How can a small helical protein recognize a surface where nonpolar side chains lie among charged ones? Covering the nonpolar groups is favorable, but any charge buried along with them needs a partner. The site considered here is a helical face of the competence protein ComFB from Gemmatimonadota.

Target sequence: MIRNLTEDRVTEAYRRLSAHFPSFCGCDSCRNDVLIFALNRLPPRYVASDEGKAVTEFQLEKGQNRADIDRTLIDGFKTVAMAPRCGKVKPQTL

Starting minibinder: MSMREMIEELRKFLREPSLKKARRVLNLIADIVSDPKYESLFKNEELKEIFIYLAKKRYNFEDREFRLVKSAAKVLANILEKADRAENQ

Predicted starting complex, target first:
Amino acid sequence: MIRNLTEDRVTEAYRRLSAHFPSFCGCDSCRNDVLIFALNRLPPRYVASDEGKAVTEFQLEKGQNRADIDRTLIDGFKTVAMAPRCGKVKPQTL
Amino acid sequence: MSMREMIEELRKFLREPSLKKARRVLNLIADIVSDPKYESLFKNEELKEIFIYLAKKRYNFEDREFRLVKSAAKVLANILEKADRAENQ
């Protein structure tokens, strides 16, 4: 089965980073908007085997790849917060 | 430790992962990587690099490596199981 490991890593990083933005609306719409923002701006990492998964996870643990994911998500939080589409919160600068 | 015992240790970790078991798996990886008896099992250079990296990380293992330890353990168990079956055929 083909998997994009960037999706897993972005989802995990979203949860970790969201703790640093306690005023951010955490509804499904705002969450998905942040995830989509990040996934469209990061390289996909497709794998189909146990070996491919191990190699790709090793690459993603390298500091530059971790920093790129985090920076892109932080940009996503800030962008969505300034123009939330859910209607539940007012625009804010994070 | 025999090949079958190594396989069992890896599979126990994969069934019920924990940080304590992960540390034991890191020690096992270090033993296998350093043993010339198993050198022929590491035909894939990219995988060998991962095992060497993890062997070095056993002193300062962090939560973020846990995902890599699980993936590496699965690969190593498959390699050892294949080798064990070949020896008993």
């Amino acid at each position: 089965m083909i998997r994009n490991l960037t999706e897993d890593r972005v989802t995990e990083a979203y949860r970790r980073l969201s703790a640093h933005f306690p005023s951010f609306c955490g509804c499904d719409s705002c969450r998905n908007d942040v995830l989509i923002f990040a996934l469209n701006r990061l390289p996909p990492r497709y794998v189909a085997s146990d070996e491919g998964k191990a190699v790709t996870e090793f690459q993603l643990e390298k500091g530059q790849n971790r920093a790129d994911i985090d920076r892109t998500l932080i940009d996503g939080f800030k962008t969505v917060a300034m123009a939330p589409r859910c209607g539940k919160v007012k625009p804010q600068t994070l | 430790m025999s090949m079958r015992e190594m396989i069992e240790e890896l599979r126990k970790f994969l069934r019920e992962p924990s940080l304590k078991k992960a540390r034991r798996v890191l020690n096992l990886i270090a033993d296998i990587v350093s043993d010339p008896k198993y050198e022929s099992l590491f035909k894939n250079e990219e995988l060998k690099e991962i095992f060497i990296y993890l062997a070095k990380k056993r002193y300062n293992f962090e939560d973020r490596e846990f995902r890599l330890v699980k993936s590496a353990a699965k690969v190593l168990a498959n390699i050892l199981e294949k080798a064990d079956r070949a020896e008993n055929q």

Every judgment of binding below is drawn from computed structures, with nothing measured. Each step makes substitutions in the binder and compares the result with the parent, the best design so far.

## Step 1: position 63

Glutamate goes in place of Asp63, which has no steady target contact. The predicted change in binding is an increase, and this variant becomes the parent. Glu63 makes no steady contact either, but neighboring Arg64 gains a salt bridge to target Glu61, suggesting an indirect benefit.

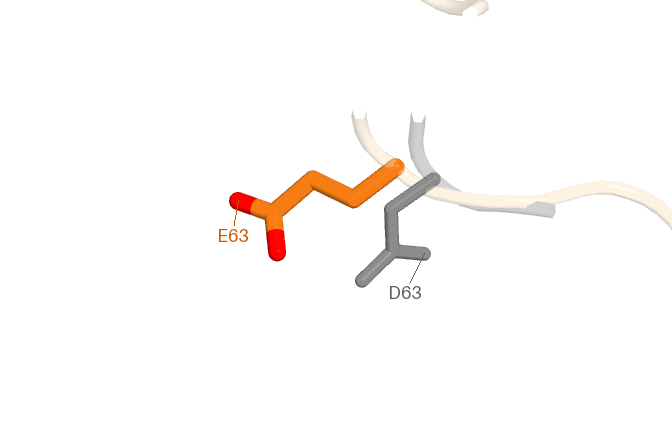
Glutamate in place of Asp63, with old side chain gray, new orange, and no target residue (blue elsewhere) near enough to draw. Only one of the repeated predictions is pictured each time, with dashes for its possible hydrogen bonds; the text counts only contacts that most of the models share.

## Step 2: positions 53 and 65

Valine goes in place of Tyr53, which rests against target Phe58, and aspartate in place of Glu65, which grazes target Glu61. The modelled effect on binding is negative. Val53 still reaches Phe58, but Asp65 loses contact. Binder Arg64 loses its bridge to Glu61, and new polar contacts elsewhere apparently do not compensate.

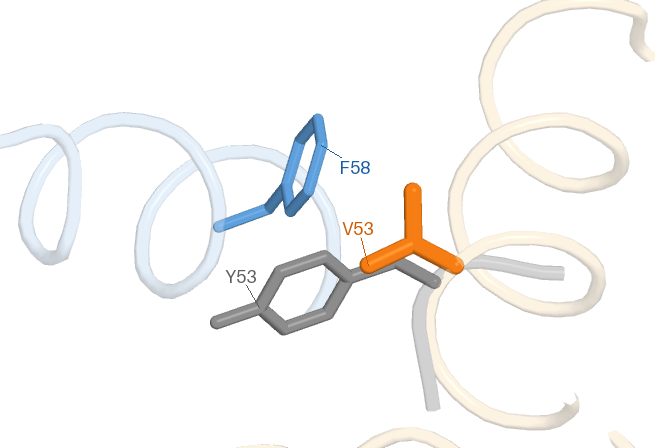
Valine in place of Tyr53, with target Phe58.

## Step 3: position 46

Arginine goes in place of Glu46, which lies against target Val55. The prediction is no change in affinity, so the parent stays. Arginine keeps the contact, suggesting that the side chain's hydrocarbon stem matters more than its charge.

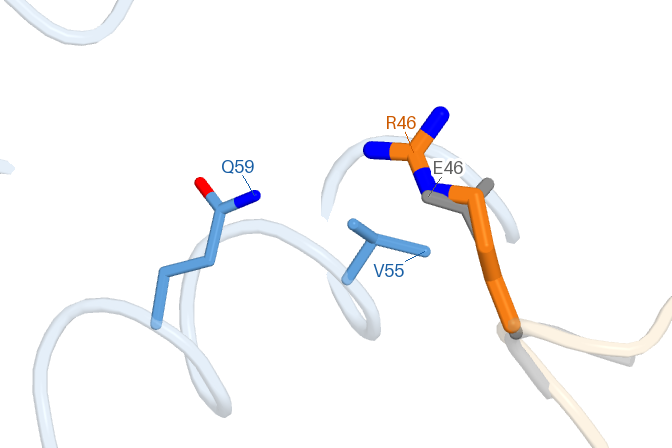
Arginine in place of Glu46, with target Val55 and Gln59.

## Step 4: position 71

Tyrosine goes in place of Ser71, which sits against target Ala54. Against the parent, this likely loses heavily on binding. The variant cannot be placed reliably on the target, probably because the ring is too large for so close an approach.

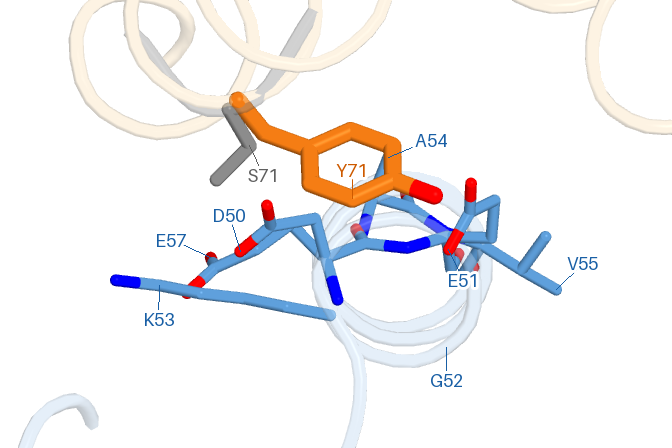
Tyrosine in place of Ser71, overlaid on the parent's pose, with target Asp50 through Val55 and Glu57.

## Step 5: positions 47 and 49

Valine goes in place of Leu47, which contacts target Glu51, and aspartate in place of Glu49, which contacts target Phe58. The variant is predicted to bind worse. Val47 keeps its contact and binder Asn44 gains a hydrogen bond to Glu51, but Asp49 no longer reaches Phe58. Shorter side chains may cover this surface less well.

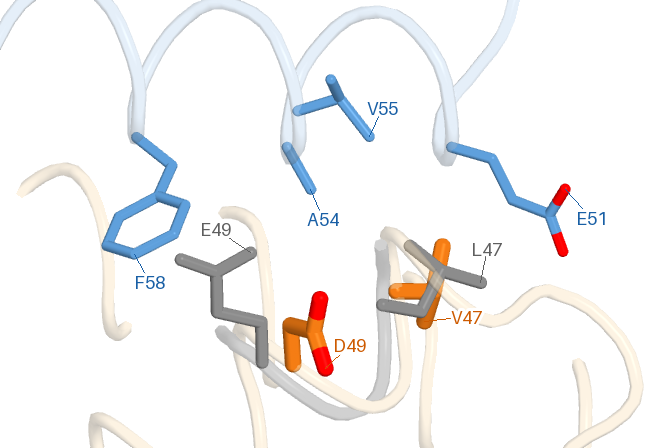
Valine in place of Leu47 and aspartate in place of Glu49, with target Glu51, Ala54, Val55 and Phe58.

## Step 6: positions 53 and 74

Histidine goes in place of Tyr53, beside target Phe58, and glutamate in place of Lys74, which forms a salt bridge with target Asp50. Computed affinity decreases sharply. His53 still meets Phe58, while Glu74 puts a negative charge against Asp50. Turning attraction into repulsion is the likelier cause, though histidine may contribute.

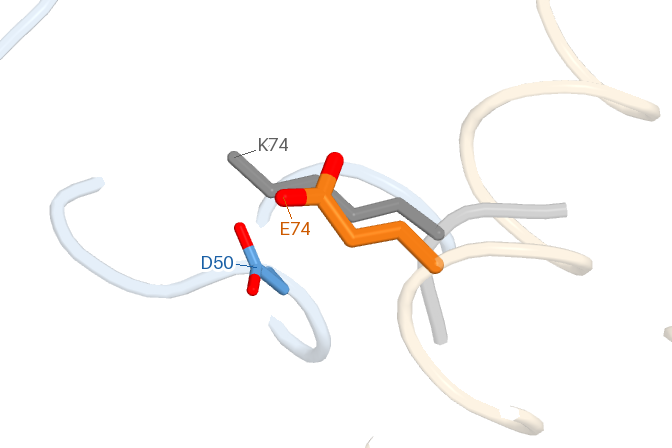
Glutamate in place of Lys74, with target Asp50.

## Step 7: positions 53 and 71

Phenylalanine goes in place of Tyr53, against target Phe58, and lysine in place of Ser71, against target Ala54. The predicted change in binding is a large decrease. No dependable binding geometry emerges. Phenylalanine removes only a hydroxyl, so crowding at 71 is the stronger suspect, as in step 4.

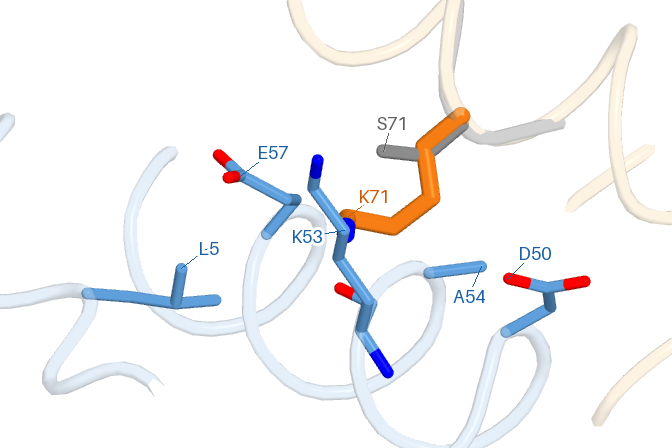
Lysine in place of Ser71, overlaid on the parent's pose, with target Leu5, Asp50, Lys53, Ala54 and Glu57.

## Step 8: positions 67 and 74

Phenylalanine goes in place of Arg67, which bridges to target Glu12 and touches target Glu57, despite the nearby positive charge of target Arg9. Aspartate goes in place of Lys74, the partner of target Asp50. The modelled effect on binding is strongly negative. The binder's placement becomes uncertain, plausibly because both positive charges facing these acids are gone.

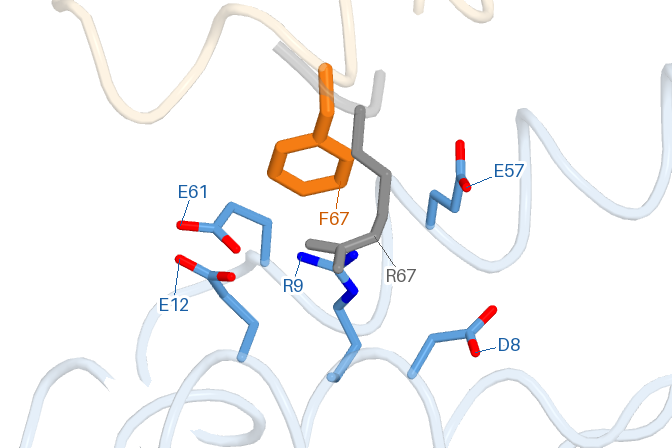
Phenylalanine in place of Arg67, with target Asp8, Arg9, Glu12, Glu57 and Glu61.

## Step 9: positions 64 and 65

Glutamate goes in place of Arg64, which bridges to target Glu61 but lies against the like-charged target Arg66. Lysine goes in place of Glu65, at the fringe of Glu61. The prediction is a loss of affinity. Glu64 pairs with Arg66, while Lys65 only brushes Glu61. The new bridge may be worth less than the one surrendered.

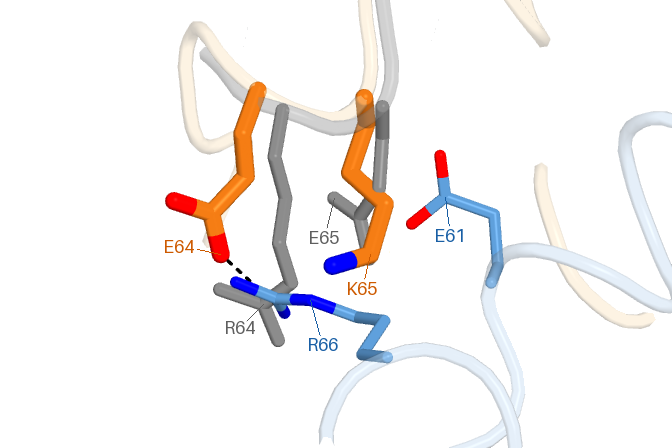
Glutamate in place of Arg64 and lysine in place of Glu65, with target Glu61 and Arg66.

## Step 10: positions 46 and 67

Methionine goes in place of Glu46, against target Val55, and threonine in place of Arg67, which reaches target Glu12 and Glu57. This variant likely loses to the parent on binding. Met46 keeps Val55 and Thr67 keeps Glu57, but the Glu12 bridge disappears, as does binder Arg64's bridge to target Glu61. Those losses probably explain the decline.

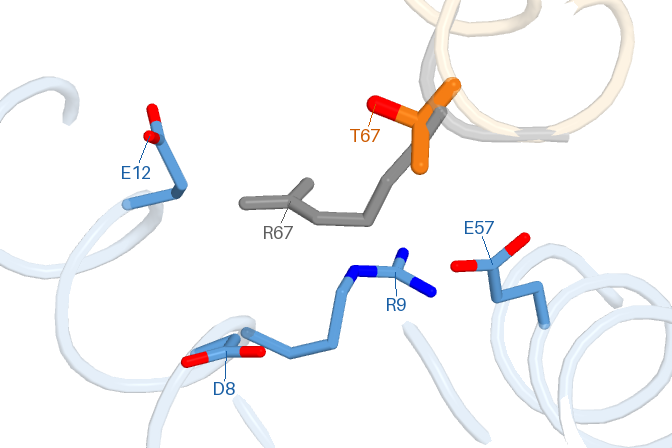
Threonine in place of Arg67, with target Asp8, Arg9, Glu12 and Glu57.

## Step 11: positions 50 and 65

Valine goes in place of Ile50, which touches target Ala54, Val55 and Phe58, and leucine in place of Glu65, which skims target Glu61. The variant is predicted to bind better and becomes the parent. Val50 gives up Ala54, binder Leu47 gains Val55, and Leu65 settles against Glu61. Exchanging an acid for a nonpolar contact beside Glu61 could help, but neither substitution is tested alone.

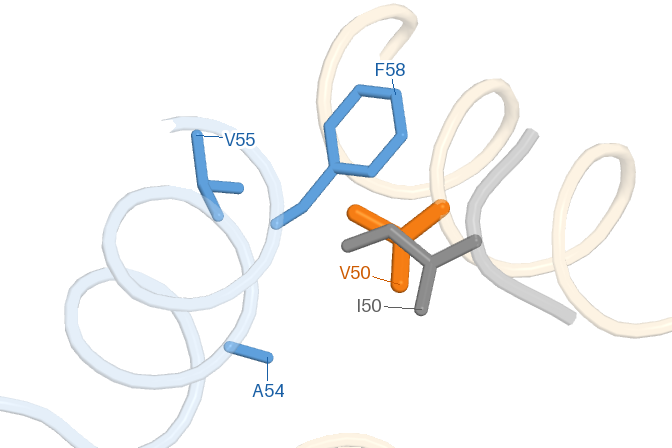
Valine in place of Ile50, with target Ala54, Val55 and Phe58.

## Step 12: positions 53 and 64

Phenylalanine goes in place of Tyr53, next to target Phe58, and lysine in place of Arg64, which pairs with target Glu61. Computed affinity decreases. Phe53 retains its contact, but Lys64 loses the bridge while remaining near positive target Arg66. Charge alone seems insufficient, and arginine's longer reach may matter.

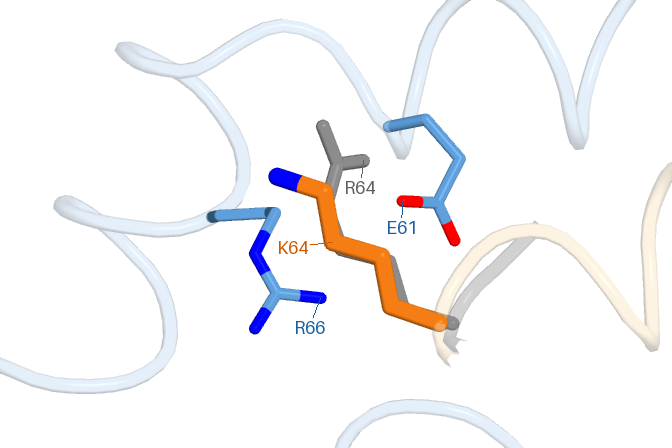
Lysine in place of Arg64, with target Glu61 and Arg66.

## Step 13: positions 64 and 67

Proline goes in place of Arg64 and glutamate in place of Arg67, the partners of target Glu61 and Glu12 respectively. The predicted change in binding is a steep decrease. Both bridges vanish: Pro64 only grazes Glu61, and Glu67 only grazes target Glu57. Binder Leu65 also leaves Glu61. Proline may disturb the helix, and glutamate is a poor match for acidic neighbors.

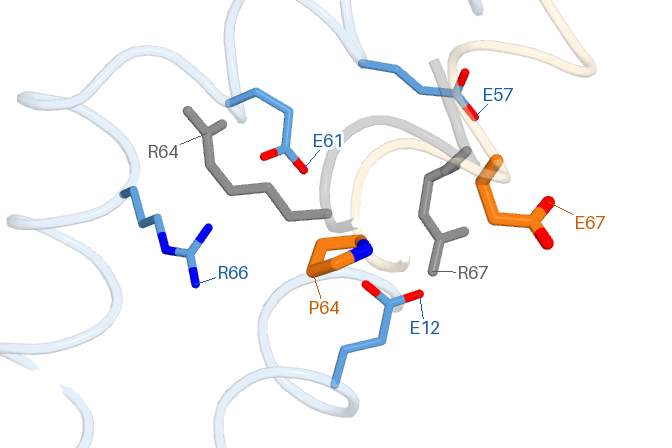
Proline in place of Arg64 and glutamate in place of Arg67, with target Glu12, Glu57, Glu61 and Arg66.

## Step 14: position 46

Arginine again goes in place of Glu46, still against target Val55 in the current parent. The modelled effect on binding is neutral, and the parent stays. The contact persists, again suggesting indifference to charge.

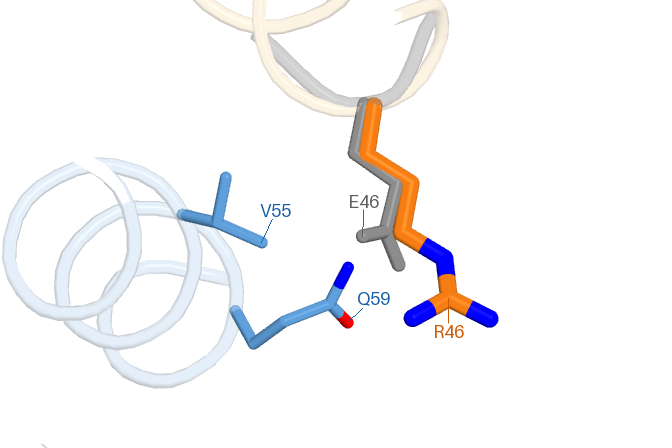
Arginine in place of Glu46, with target Val55 and Gln59.

## Step 15: positions 6, 66 and 71

Tyrosine goes in place of Met6 and methionine in place of Phe66, both without steady target contacts. Alanine goes in place of Ser71, which here touches target Ala54 and hydrogen bonds to target Glu57. The prediction is a gain of affinity, and all three substitutions carry forward. Ala71 forfeits the hydrogen bond but fits against target Lys53 and Ala54, while binder Val50 loses target Val55. A small, helix-favoring residue plausibly suits this spot, though Tyr6 and Met66, still out of contact, could help indirectly.

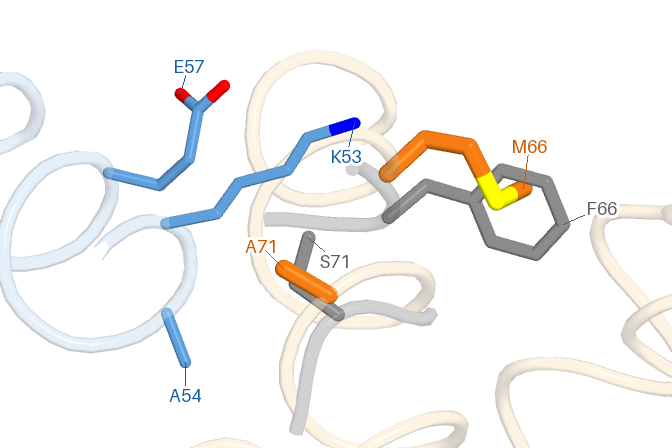
Alanine in place of Ser71 and methionine in place of Phe66, with target Lys53, Ala54 and Glu57.

## Step 16: positions 47, 49 and 65

Methionine goes in place of Leu47, which touches target Glu51 and Val55. Arginine goes in place of Glu49, against target Phe58, and tryptophan in place of Leu65, against target Glu61. Compared with the parent, this likely loses on binding. Met47 adds target Ala54 and Trp65 keeps Glu61, but Arg49 leaves Phe58. That loss echoes step 5 and may be responsible.

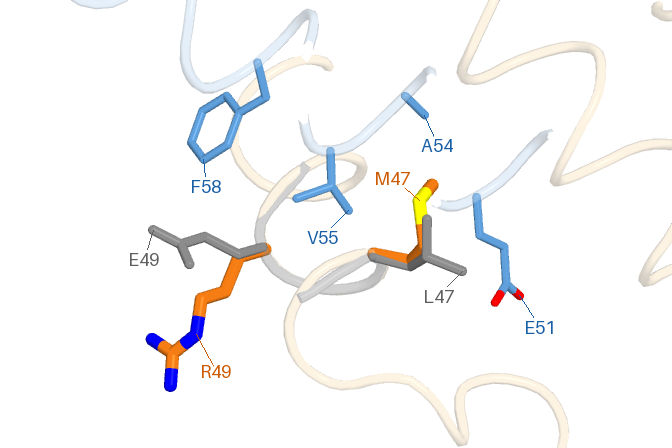
Methionine in place of Leu47 and arginine in place of Glu49, with target Glu51, Ala54, Val55 and Phe58.

## Step 17: positions 46, 84 and 86

Arginine goes in place of Glu46, beside target Val55, with tyrosine in place of Asp84 and glutamate in place of Ala86, neither in steady target contact. The variant is predicted to bind about as well, so the parent stays. Arg46 keeps Val55 and the other two remain off the interface, consistent with the tie.

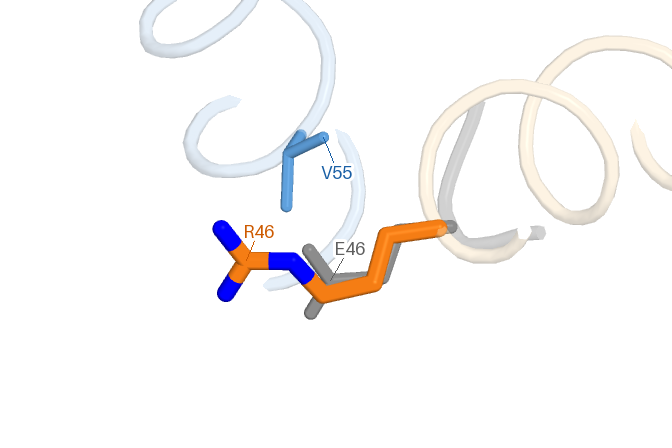
Arginine in place of Glu46, with target Val55.

## What this target wants

The best design comes from step 15 and carries Tyr6, Val50, Glu63, Leu65, Met66 and Ala71. It is predicted to bind far better than the start, with a confidently modelled interface.

Final sequence: MSMREYIEELRKFLREPSLKKARRVLNLIADIVSDPKYESLFKNEELKEVFIYLAKKRYNFEERLMRLVKAAAKVLANILEKADRAENQ

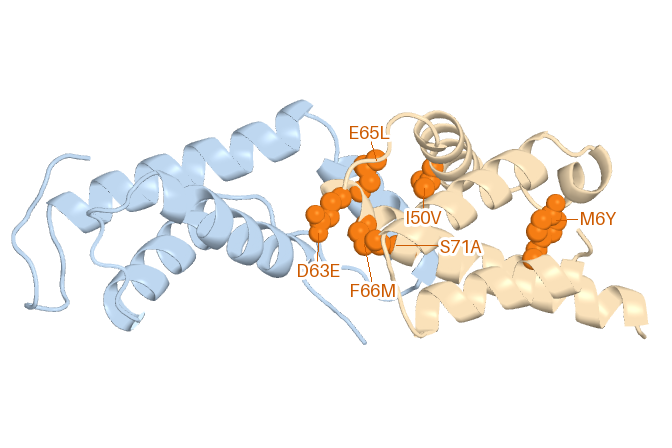
The final complex, target pale blue and binder pale orange, with side chains changed from the start as orange spheres.

The predictions favor covering target Val55 and Phe58 with hydrocarbon: binder Leu47 meets Val55, while Glu49, Val50, Tyr53 and Leu68 meet Phe58. Position 46 accepts either charge, and a small residue, alanine in the best design, suits position 71.

They also favor positive partners for the target's acids. Binder Arg64 pairs with Glu61, Arg67 with Asp8 and Glu12, and Lys74 with Asp50. Binder Leu65 adds contact with Glu61, and Val75 and Asn78 with Asp50.

The changes to avoid are bulk at 71, acids at 67 or 74, and loss of either arginine, even to relieve a nearby like charge. Replacing Glu49 or Tyr53 also looks unpromising. Apart from bulk at 71, these warnings rest on combined substitutions, so individual blame remains an inference.